A tyrosine on one of the target's helices lay in the middle of this site, with aromatic side chains from a nanobody gathered around it. The target was a YCII-related domain-containing protein, possibly a single domain of it. Every structure and outcome I describe was predicted by computer, and none was tested in the laboratory.

Here is the target: MSHWLYRIVPARPGMVADPTADEQRIVGEHFAYLLGLKERGILILAGRTQEDVGTFGITIFEASDAEAAHEVMAGDPAVAAGVFTASLHPYAVAVARDGLAGA

And here is the starting nanobody: EVQLLESGGGEVQPGGSLRLSCAASGSTISKYLLSWYRQAPGKQREWVSTIFRSGETFYAESVKGRFTISRDNAKNTLYLQMSSLRAEDTAVYYCARANSKGGGGPRFSFYWGQGTLVTVKP

Predicted structure:
């Protein structure tokens, strides 16, 4: 297994502060998907920066190769719906505190 | 040309079961991520379930435990087994296939079927 990161950015800049009802629902679907990745042991860490403007999310996970990694990103309902734009990156964990992965 | 054809929709009582099918042509579905979505009248399309090429499955919270996604690669067909159906499950159900197999990318799209109507009577 190797490590990967997909980075997400709100497609509409005002979404974080003032989401539409559809955006809010789709972000809920995104969260359910991330919980599913956690339950399967795929997800290592997901989180979001907390700026007022320019916030972005990251999802760090395990996959066997680039096709499997792209599948994980493509399966995110918020990416699929275009609520977030996304990019996929090969990743190396340089330092980690014990107990974060798989929790 | 990729074509997806849903079937198996119909009218059912609350608590009932249905199995939806999505026959694919023009593409080998086993090489792609596959999903079910639904759209209730007057609402936006919402995600229901996804199956990876590996067979790993994922579900929206509202259907978890009641719906099962599966596929038959030999028949090139995706399925959604629905049980314990509720009035809020009434919607047109669409199957979807990702339009790309790999590589990093920005926003992507799906090939969509025409949909099949599921009506759960009050």
């Amino acid at each position: 297994m190797s490590h990967w990161l997909y980075r997400i950015v709100p497609a509409r800049p005002g979404m974080v502060a003032d989401p539409t009802a559809d955006e809010q629902r789709i972000v809920g679907e995104h969260f359910a998907y991330l919980l599913g990745l956690k339950e399967r042991g795929i997800l290592i860490l997901a989180g979001r920066t907390q700026e007022d403007v320019g916030t972005f999310g990251i999802t760090i996970f395990e996959a066997s190769d680039a096709e499997a990694a792209h599948e994980v990103m493509a399966g995110d309902p918020a990416v699929a719906a275009g609520v977030f734009t996304a990019s996929l990156h090969p990743y190396a964990v340089a330092v980690a505190r014990d107990g974060l992965a798989g929790a | 040309e990729v074509q997806l054809l849903e079937s198996g929709g119909g009218e059912v009582q609350p608590g009932g079961s249905l199995r939806l099918s999505c026959a694919a042509s023009g593409s080998t579905i086993s090489k792609y991520l596959l999903s079910w979505y639904r759209q209730a009248p007057g609402k936006q399309r919402e995600w229901v379930s996804t199956i990876f090429r590996s067979g790993e499955t994922f579900y929206a919270e509202s259907v978890k435990g009641r719906f099962t996604i599966s596929r038959d690669n030999a028949k090139n067909t995706l399925y959604l087994q629905m049980s314990s159906l509720r009035a809020e499950d009434t919607a047109v159900y669409y199957c979807a296939r990702a339009n790309s197999k790999g590589g990093g990318g920005p926003r992507f799209s799906f090939y969509w079927g025409q949909g099949t109507l599921v009506t759960v009577k009050p």

Numbering runs sequentially along each chain and follows no antibody scheme. That tyrosine, target Tyr33, touched the binder's framework Trp47 and its CDR2 residues Phe52 and Phe58. Nearby, binder Glu56 paired with target Arg40, and binder Arg53 with target Glu67 and Glu71, while CDR3 rested on target Ala74, Val79 and Ala80. Each step made substitutions in the best design so far, which I call the template, and was judged against it.

We begin with E56D in CDR2, and computed binding went up sharply. Aspartate lay against target Arg40 and formed a salt bridge, just as glutamate had. Elsewhere, binder Phe52 picked up target Leu37, and binder Gly103 lost a backbone hydrogen bond to target His70. The shorter acid may have held the same charge pair with less flexibility, letting the loop settle. This variant became the template.

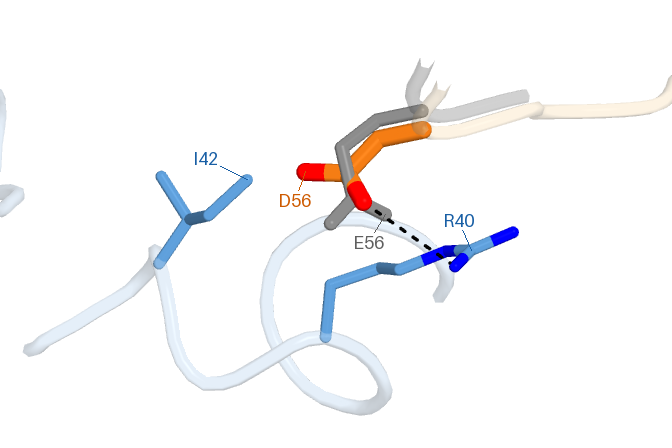
E56D beside target Arg40 and Ile42, with the old side chain in gray, the new one in orange and target residues in blue. Only one of the repeated predictions is pictured each time, with dashes for its possible hydrogen bonds; the text goes by what most predictions agree on, which may be fewer bonds.

Next came P106W and F108M in CDR3, a pair expected to hurt. Tryptophan only grazed target Ala86, as proline had. Methionine kept the phenylalanine's contacts with target Ala74 and Val79 and added Ala80, but gave up His70 and Met73. I can't apportion the loss between the two, and neither was kept.

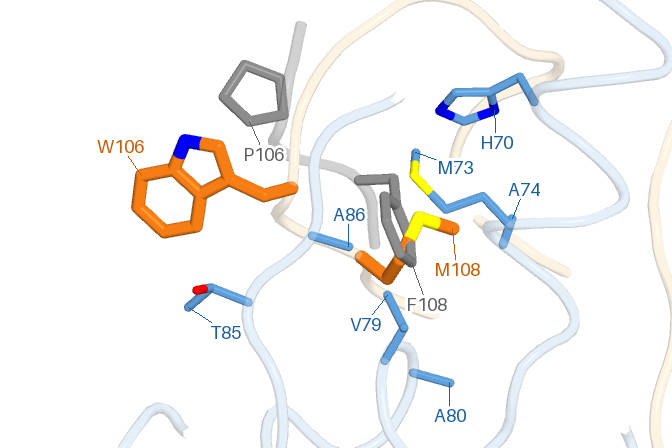
F108M and P106W near target His70, Ala74, Val79 and Ala86.

With F52L in CDR2 and P106V in CDR3, computed binding went down. Phe52 had spanned two target helices, touching Tyr33 and Leu37 on one and Glu71 and Val72 on the other. Leucine reached only the latter pair, and binder Trp47 also let go of Tyr33, while Val106 made no lasting contact. Thinner packing around the tyrosine was a plausible cause. The template stood.

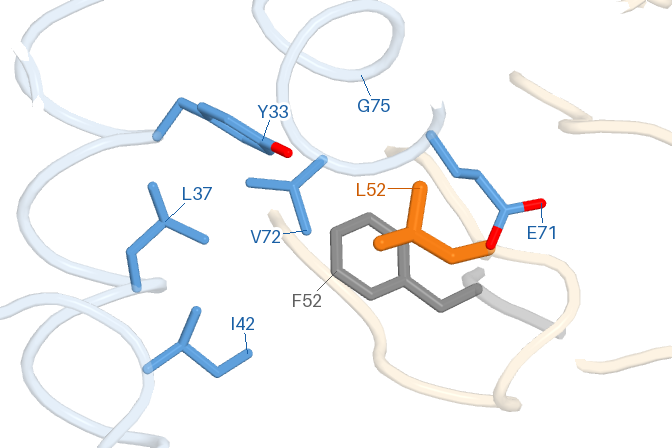
F52L among target Tyr33, Leu37, Glu71 and Val72.

The combination of F52T and F108W was predicted to be strongly deleterious. The complex could not be modelled reliably, so there were no new contacts to read. Threonine may have been too small to span the helices, or tryptophan too bulky for the surface around target Ala74 and Val79. Both were dropped.

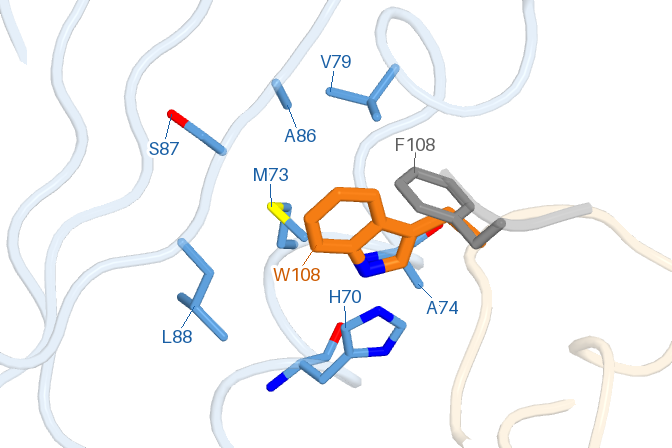
F108W laid onto the template's pose, near target His70, Met73, Ala74 and Val79.

Then L33A in CDR1 was paired with D56L, and computed binding fell steeply. In the template, binder Leu33 had leaned on target Glu71, and Asp56 had paired with target Arg40. The variant's placement was uncertain, but alanine offers less surface and leucine cannot form a salt bridge, so either could have contributed.

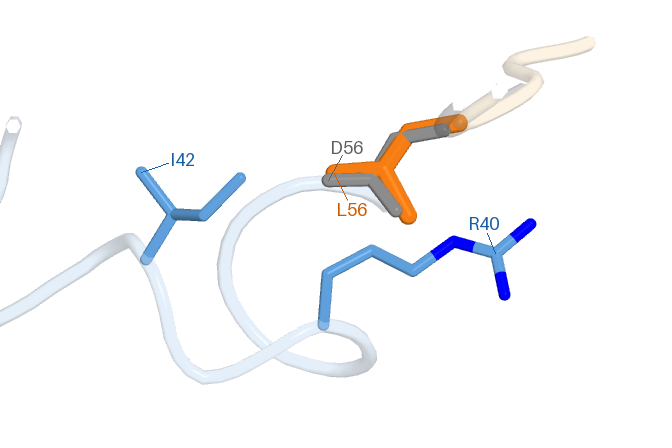
D56L next to target Arg40 and Ile42.

The following step, P106V with F108V, was expected to help. Val106 brushed target Thr85 as well as Ala86, and Val108 retained target Ala74 and Val79 while releasing His70 and Met73. Those contacts did not readily explain a gain, though two compact, beta-branched residues may have suited the shape of the loop. Both valines entered the template.

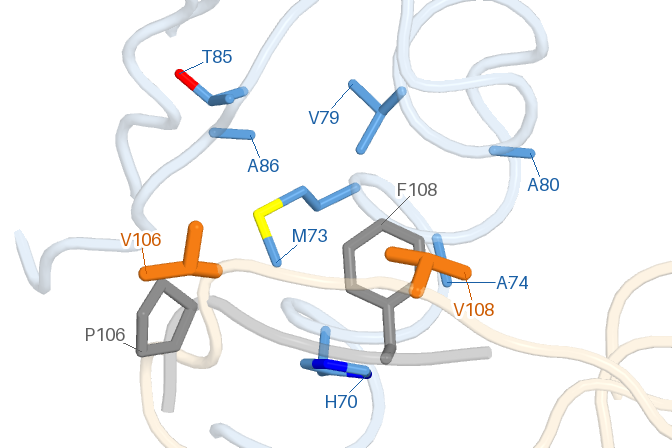
F108V and P106V near target Ala74, Val79, Thr85 and Ala86.

L33M, T57I and K101V changed all three CDRs at once, and computed binding dropped. Met33 extended beyond target Glu71 to Ala74 and Gly75, and Val101 gained a backbone hydrogen bond to target His70. Isoleucine, however, lacks a hydroxyl, and the hydrogen bonds from binder Thr57 to target Arg40 disappeared. That loss may have outweighed the additions, and the template stayed as it was.

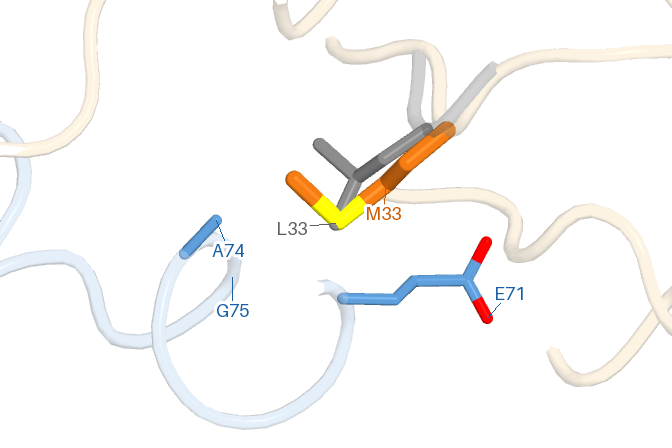
L33M beside target Glu71, Ala74 and Gly75.

What about F58V in CDR2 with G102T in CDR3? Together they were predicted to be neutral. Valine still touched target Tyr33 and Gly36 but fell short of Leu37 and Arg40, and binder Thr57 lost its hydrogen bonds to that arginine. Meanwhile, Thr102 met target Glu67 and Asp56 met target Ile42. Gains and losses perhaps cancelled, and neither substitution was carried forward.

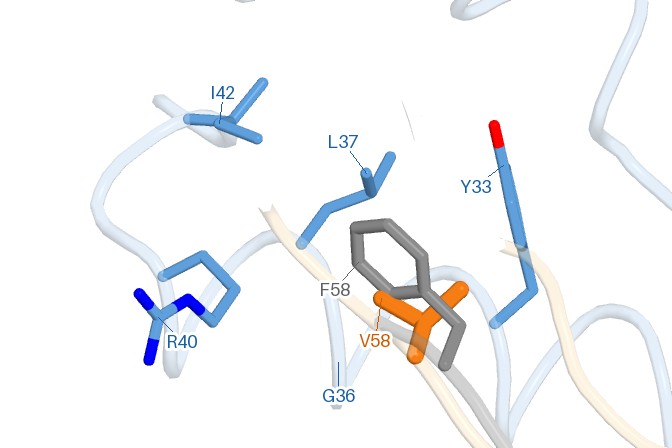
F58V among target Tyr33, Gly36, Leu37 and Arg40.

L33I, F58L and V106G were expected to hurt badly, and they yielded no trustworthy arrangement of the two proteins. The old side chains had touched target Glu71, the helix bearing Tyr33 and, lightly, Thr85 and Ala86. Glycine may have loosened CDR3. Since a variant with valine at binder position 58 had been tolerated, I would not simply blame the missing ring.

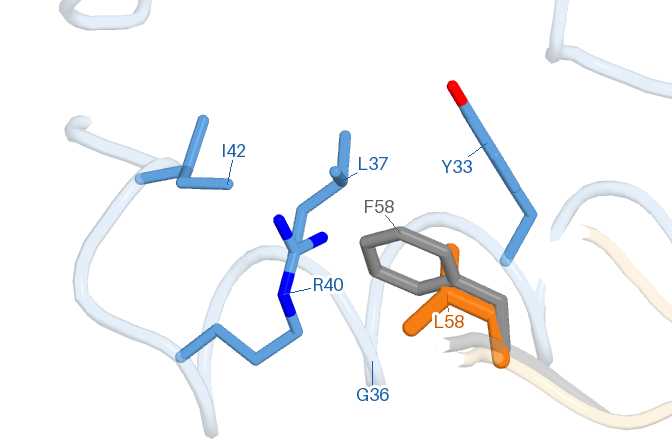
F58L with target Tyr33, Gly36, Leu37 and Arg40.

Computed binding went far down with F52L, D56S and S100T, a variant that could not be placed with confidence. In CDR3, Ser100 had only skimmed target His70. The likelier causes lay in CDR2, which lost both the ring between the helices and the charge facing target Arg40.

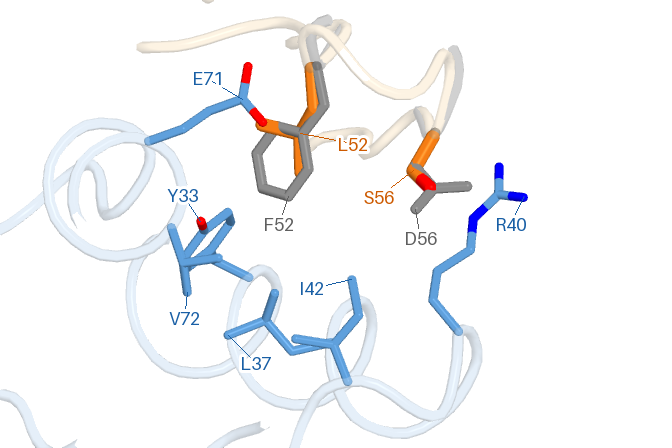
F52L and D56S laid onto the template's pose, near target Tyr33, Leu37, Arg40 and Val72.

For L33Q, F52I and G104A, the prediction was strongly deleterious, again without a dependable structure. Binder Gly104 had made no regular contact, although a glycine can matter for a loop's turn. Glutamine put a polar group where leucine had rested on target Glu71, and isoleucine probably could not cover the broad patch under Phe52.

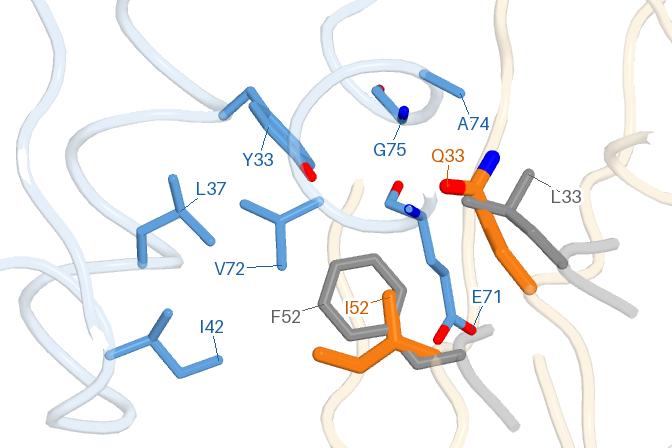
F52I and L33Q near target Tyr33, Leu37, Glu71 and Val72.

Y32R in CDR1 came with D56S, and computed binding went down a long way. Serine still lay against target Arg40, but the salt bridge was gone. Binder Tyr32 had only just reached target Glu71, and arginine there found no stable partner. This suggested that position 56 needed its negative charge, though the CDR1 substitution may have shared the blame.

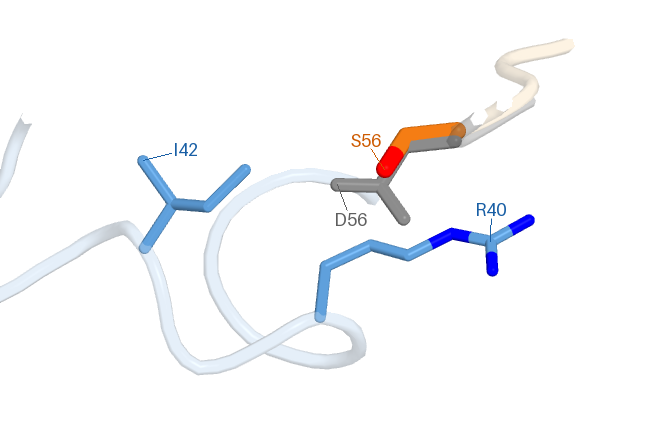
D56S beside target Arg40 and Ile42.

Another step combined F52H with D56Y and was expected to hurt severely. No reliable binding geometry emerged. Histidine is aromatic, but smaller and more polar than phenylalanine, and so presumably a poorer partner for target Leu37, Ile42 and Val72. Tyrosine offered target Arg40 bulk with no opposite charge.

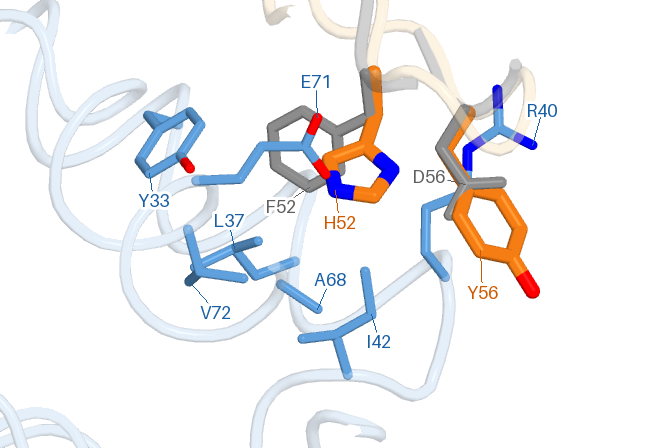
F52H and D56Y laid onto the template's pose, near target Tyr33, Arg40, Ile42 and Val72.

K101R, on its own in CDR3, left computed binding about level. Lysine had made no persistent contact, whereas arginine settled against target Glu67 without forming a salt bridge. Touching the acid was apparently not enough, and the template kept its lysine.

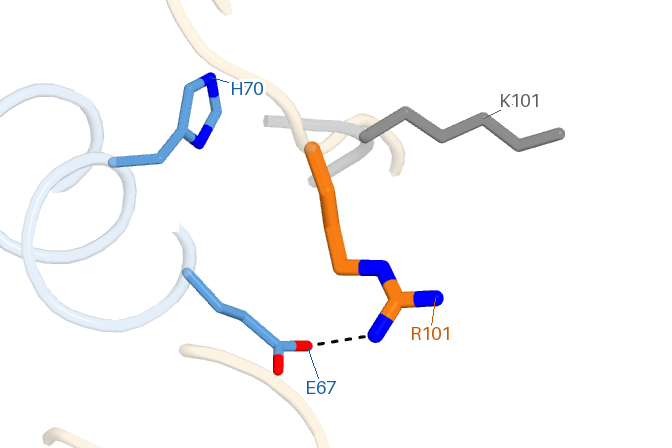
K101R near target Glu67 and His70.

F52N, D56Q and G102N together were predicted to be highly deleterious, and how the variant would sit was unclear. Binder Gly102 had no steady contact to lose. In CDR2, however, neutral amides replaced both a hydrophobic ring and an acid, which probably cost packing between the helices as well as the attraction to target Arg40.

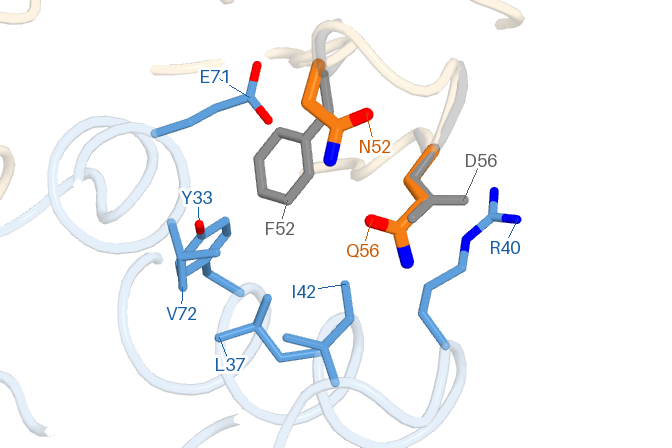
F52N and D56Q laid onto the template's pose, near target Tyr33, Leu37, Arg40 and Glu71.

Then F52Q was made alone, and computed binding plunged. Phenylalanine had touched target Tyr33, Leu37, Ile42, Glu71 and Val72, of which glutamine kept only Glu71. Binder Val106 gained packing against target Ala86 and Ser87, but that did not compensate. Here the loss belonged to a single substitution, most likely because a flexible, polar side chain could not fill a largely hydrophobic site.

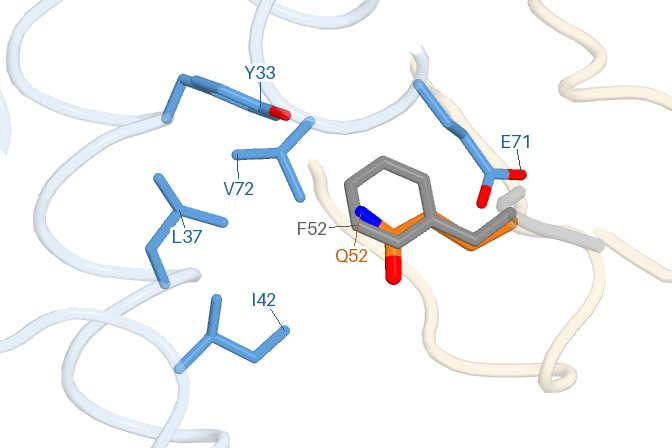
F52Q among target Tyr33, Leu37, Ile42, Glu71 and Val72.

L33F in CDR1, with N99K and K101R in CDR3, was predicted to be beneficial. Phe33 kept target Glu71 and spread onto Ala74 and Gly75, small residues that leave room for a ring to lie on the helix. Arg101 now formed a salt bridge with target Glu67, while Lys99, like the asparagine before it, had no consistent partner. Binder Val108 added target Ala80, and binder Thr57 lost its backbone hydrogen bond to target Arg40. The ring and the charge pair may both have contributed, although K101R alone had been neutral. All three substitutions joined the template.

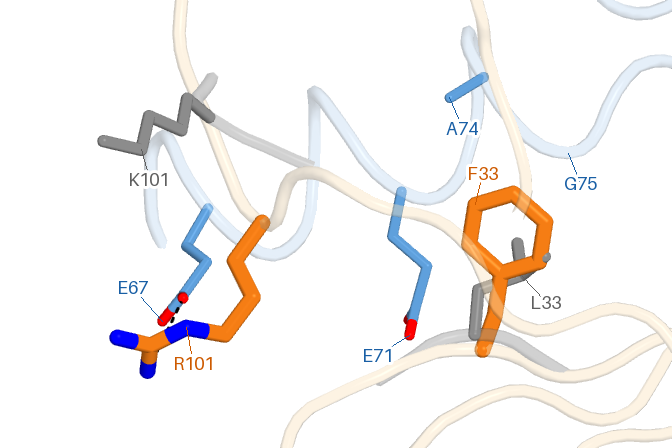
L33F and K101R near target Glu67, Glu71, Ala74 and Gly75.

On that template, F33A with F52L sent computed binding sharply down. Ala33 touched target Glu71 and made a backbone hydrogen bond to it, but no longer covered Ala74 and Gly75. Leu52 held only target Val72, having lost Tyr33, Leu37 and Glu71, and binder Val108 slipped off target Ala80. Removing both rings seemed to hollow out the middle of the interface, and the pair was not kept.

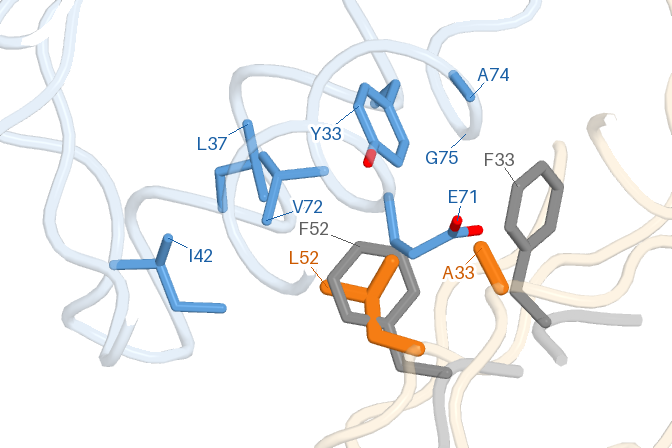
F52L and F33A near target Tyr33, Leu37, Glu71, Val72 and Ala74.

The best design overall therefore carried L33F, E56D, N99K, K101R, P106V and F108V. Its interface was modelled with confidence, and its predicted binding was far better than that of the starting nanobody.

Here is its sequence: EVQLLESGGGEVQPGGSLRLSCAASGSTISKYFLSWYRQAPGKQREWVSTIFRSGDTFYAESVKGRFTISRDNAKNTLYLQMSSLRAEDTAVYYCARAKSRGGGGVRVSFYWGQGTLVTVKP

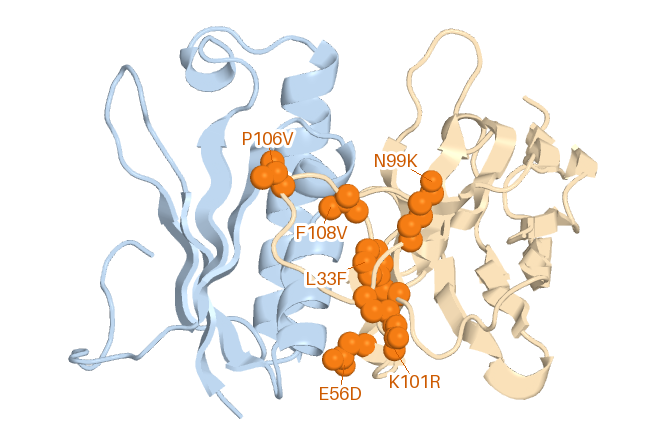
The whole final complex, with the target in pale blue, the binder in pale orange and the side chains that differ from the start as orange spheres.

So what did this target want from a binder? Above all, the predictions favored two things in CDR2: phenylalanine at 52, reaching from target Tyr33 and Leu37 across to Glu71 and Val72, and a short acid at 56, facing target Arg40. With less certainty, because the substitutions came in groups, they favored a ring at binder position 33 over target Ala74 and Gly75, arginine at 101 opposite target Glu67, and compact valines at 106 and 108 near target Thr85 and Val79.

Around these, binder Trp47 rested on target Glu29 and Pro77, Arg53 paired with target Glu67 and Glu71, and Phe110 covered target Ala80, though none of them was varied. Binder Phe58 lay along the tyrosine's helix, where valine was tolerated in one combination. The predictions argued against smaller or more polar replacements for Phe52, against losing the charge at 56 and, more tentatively, against alanine at 33 or tryptophan at 106 or 108. The binder they favored laid aromatic rings across the two helices and met the charged residues on either side with opposite charges.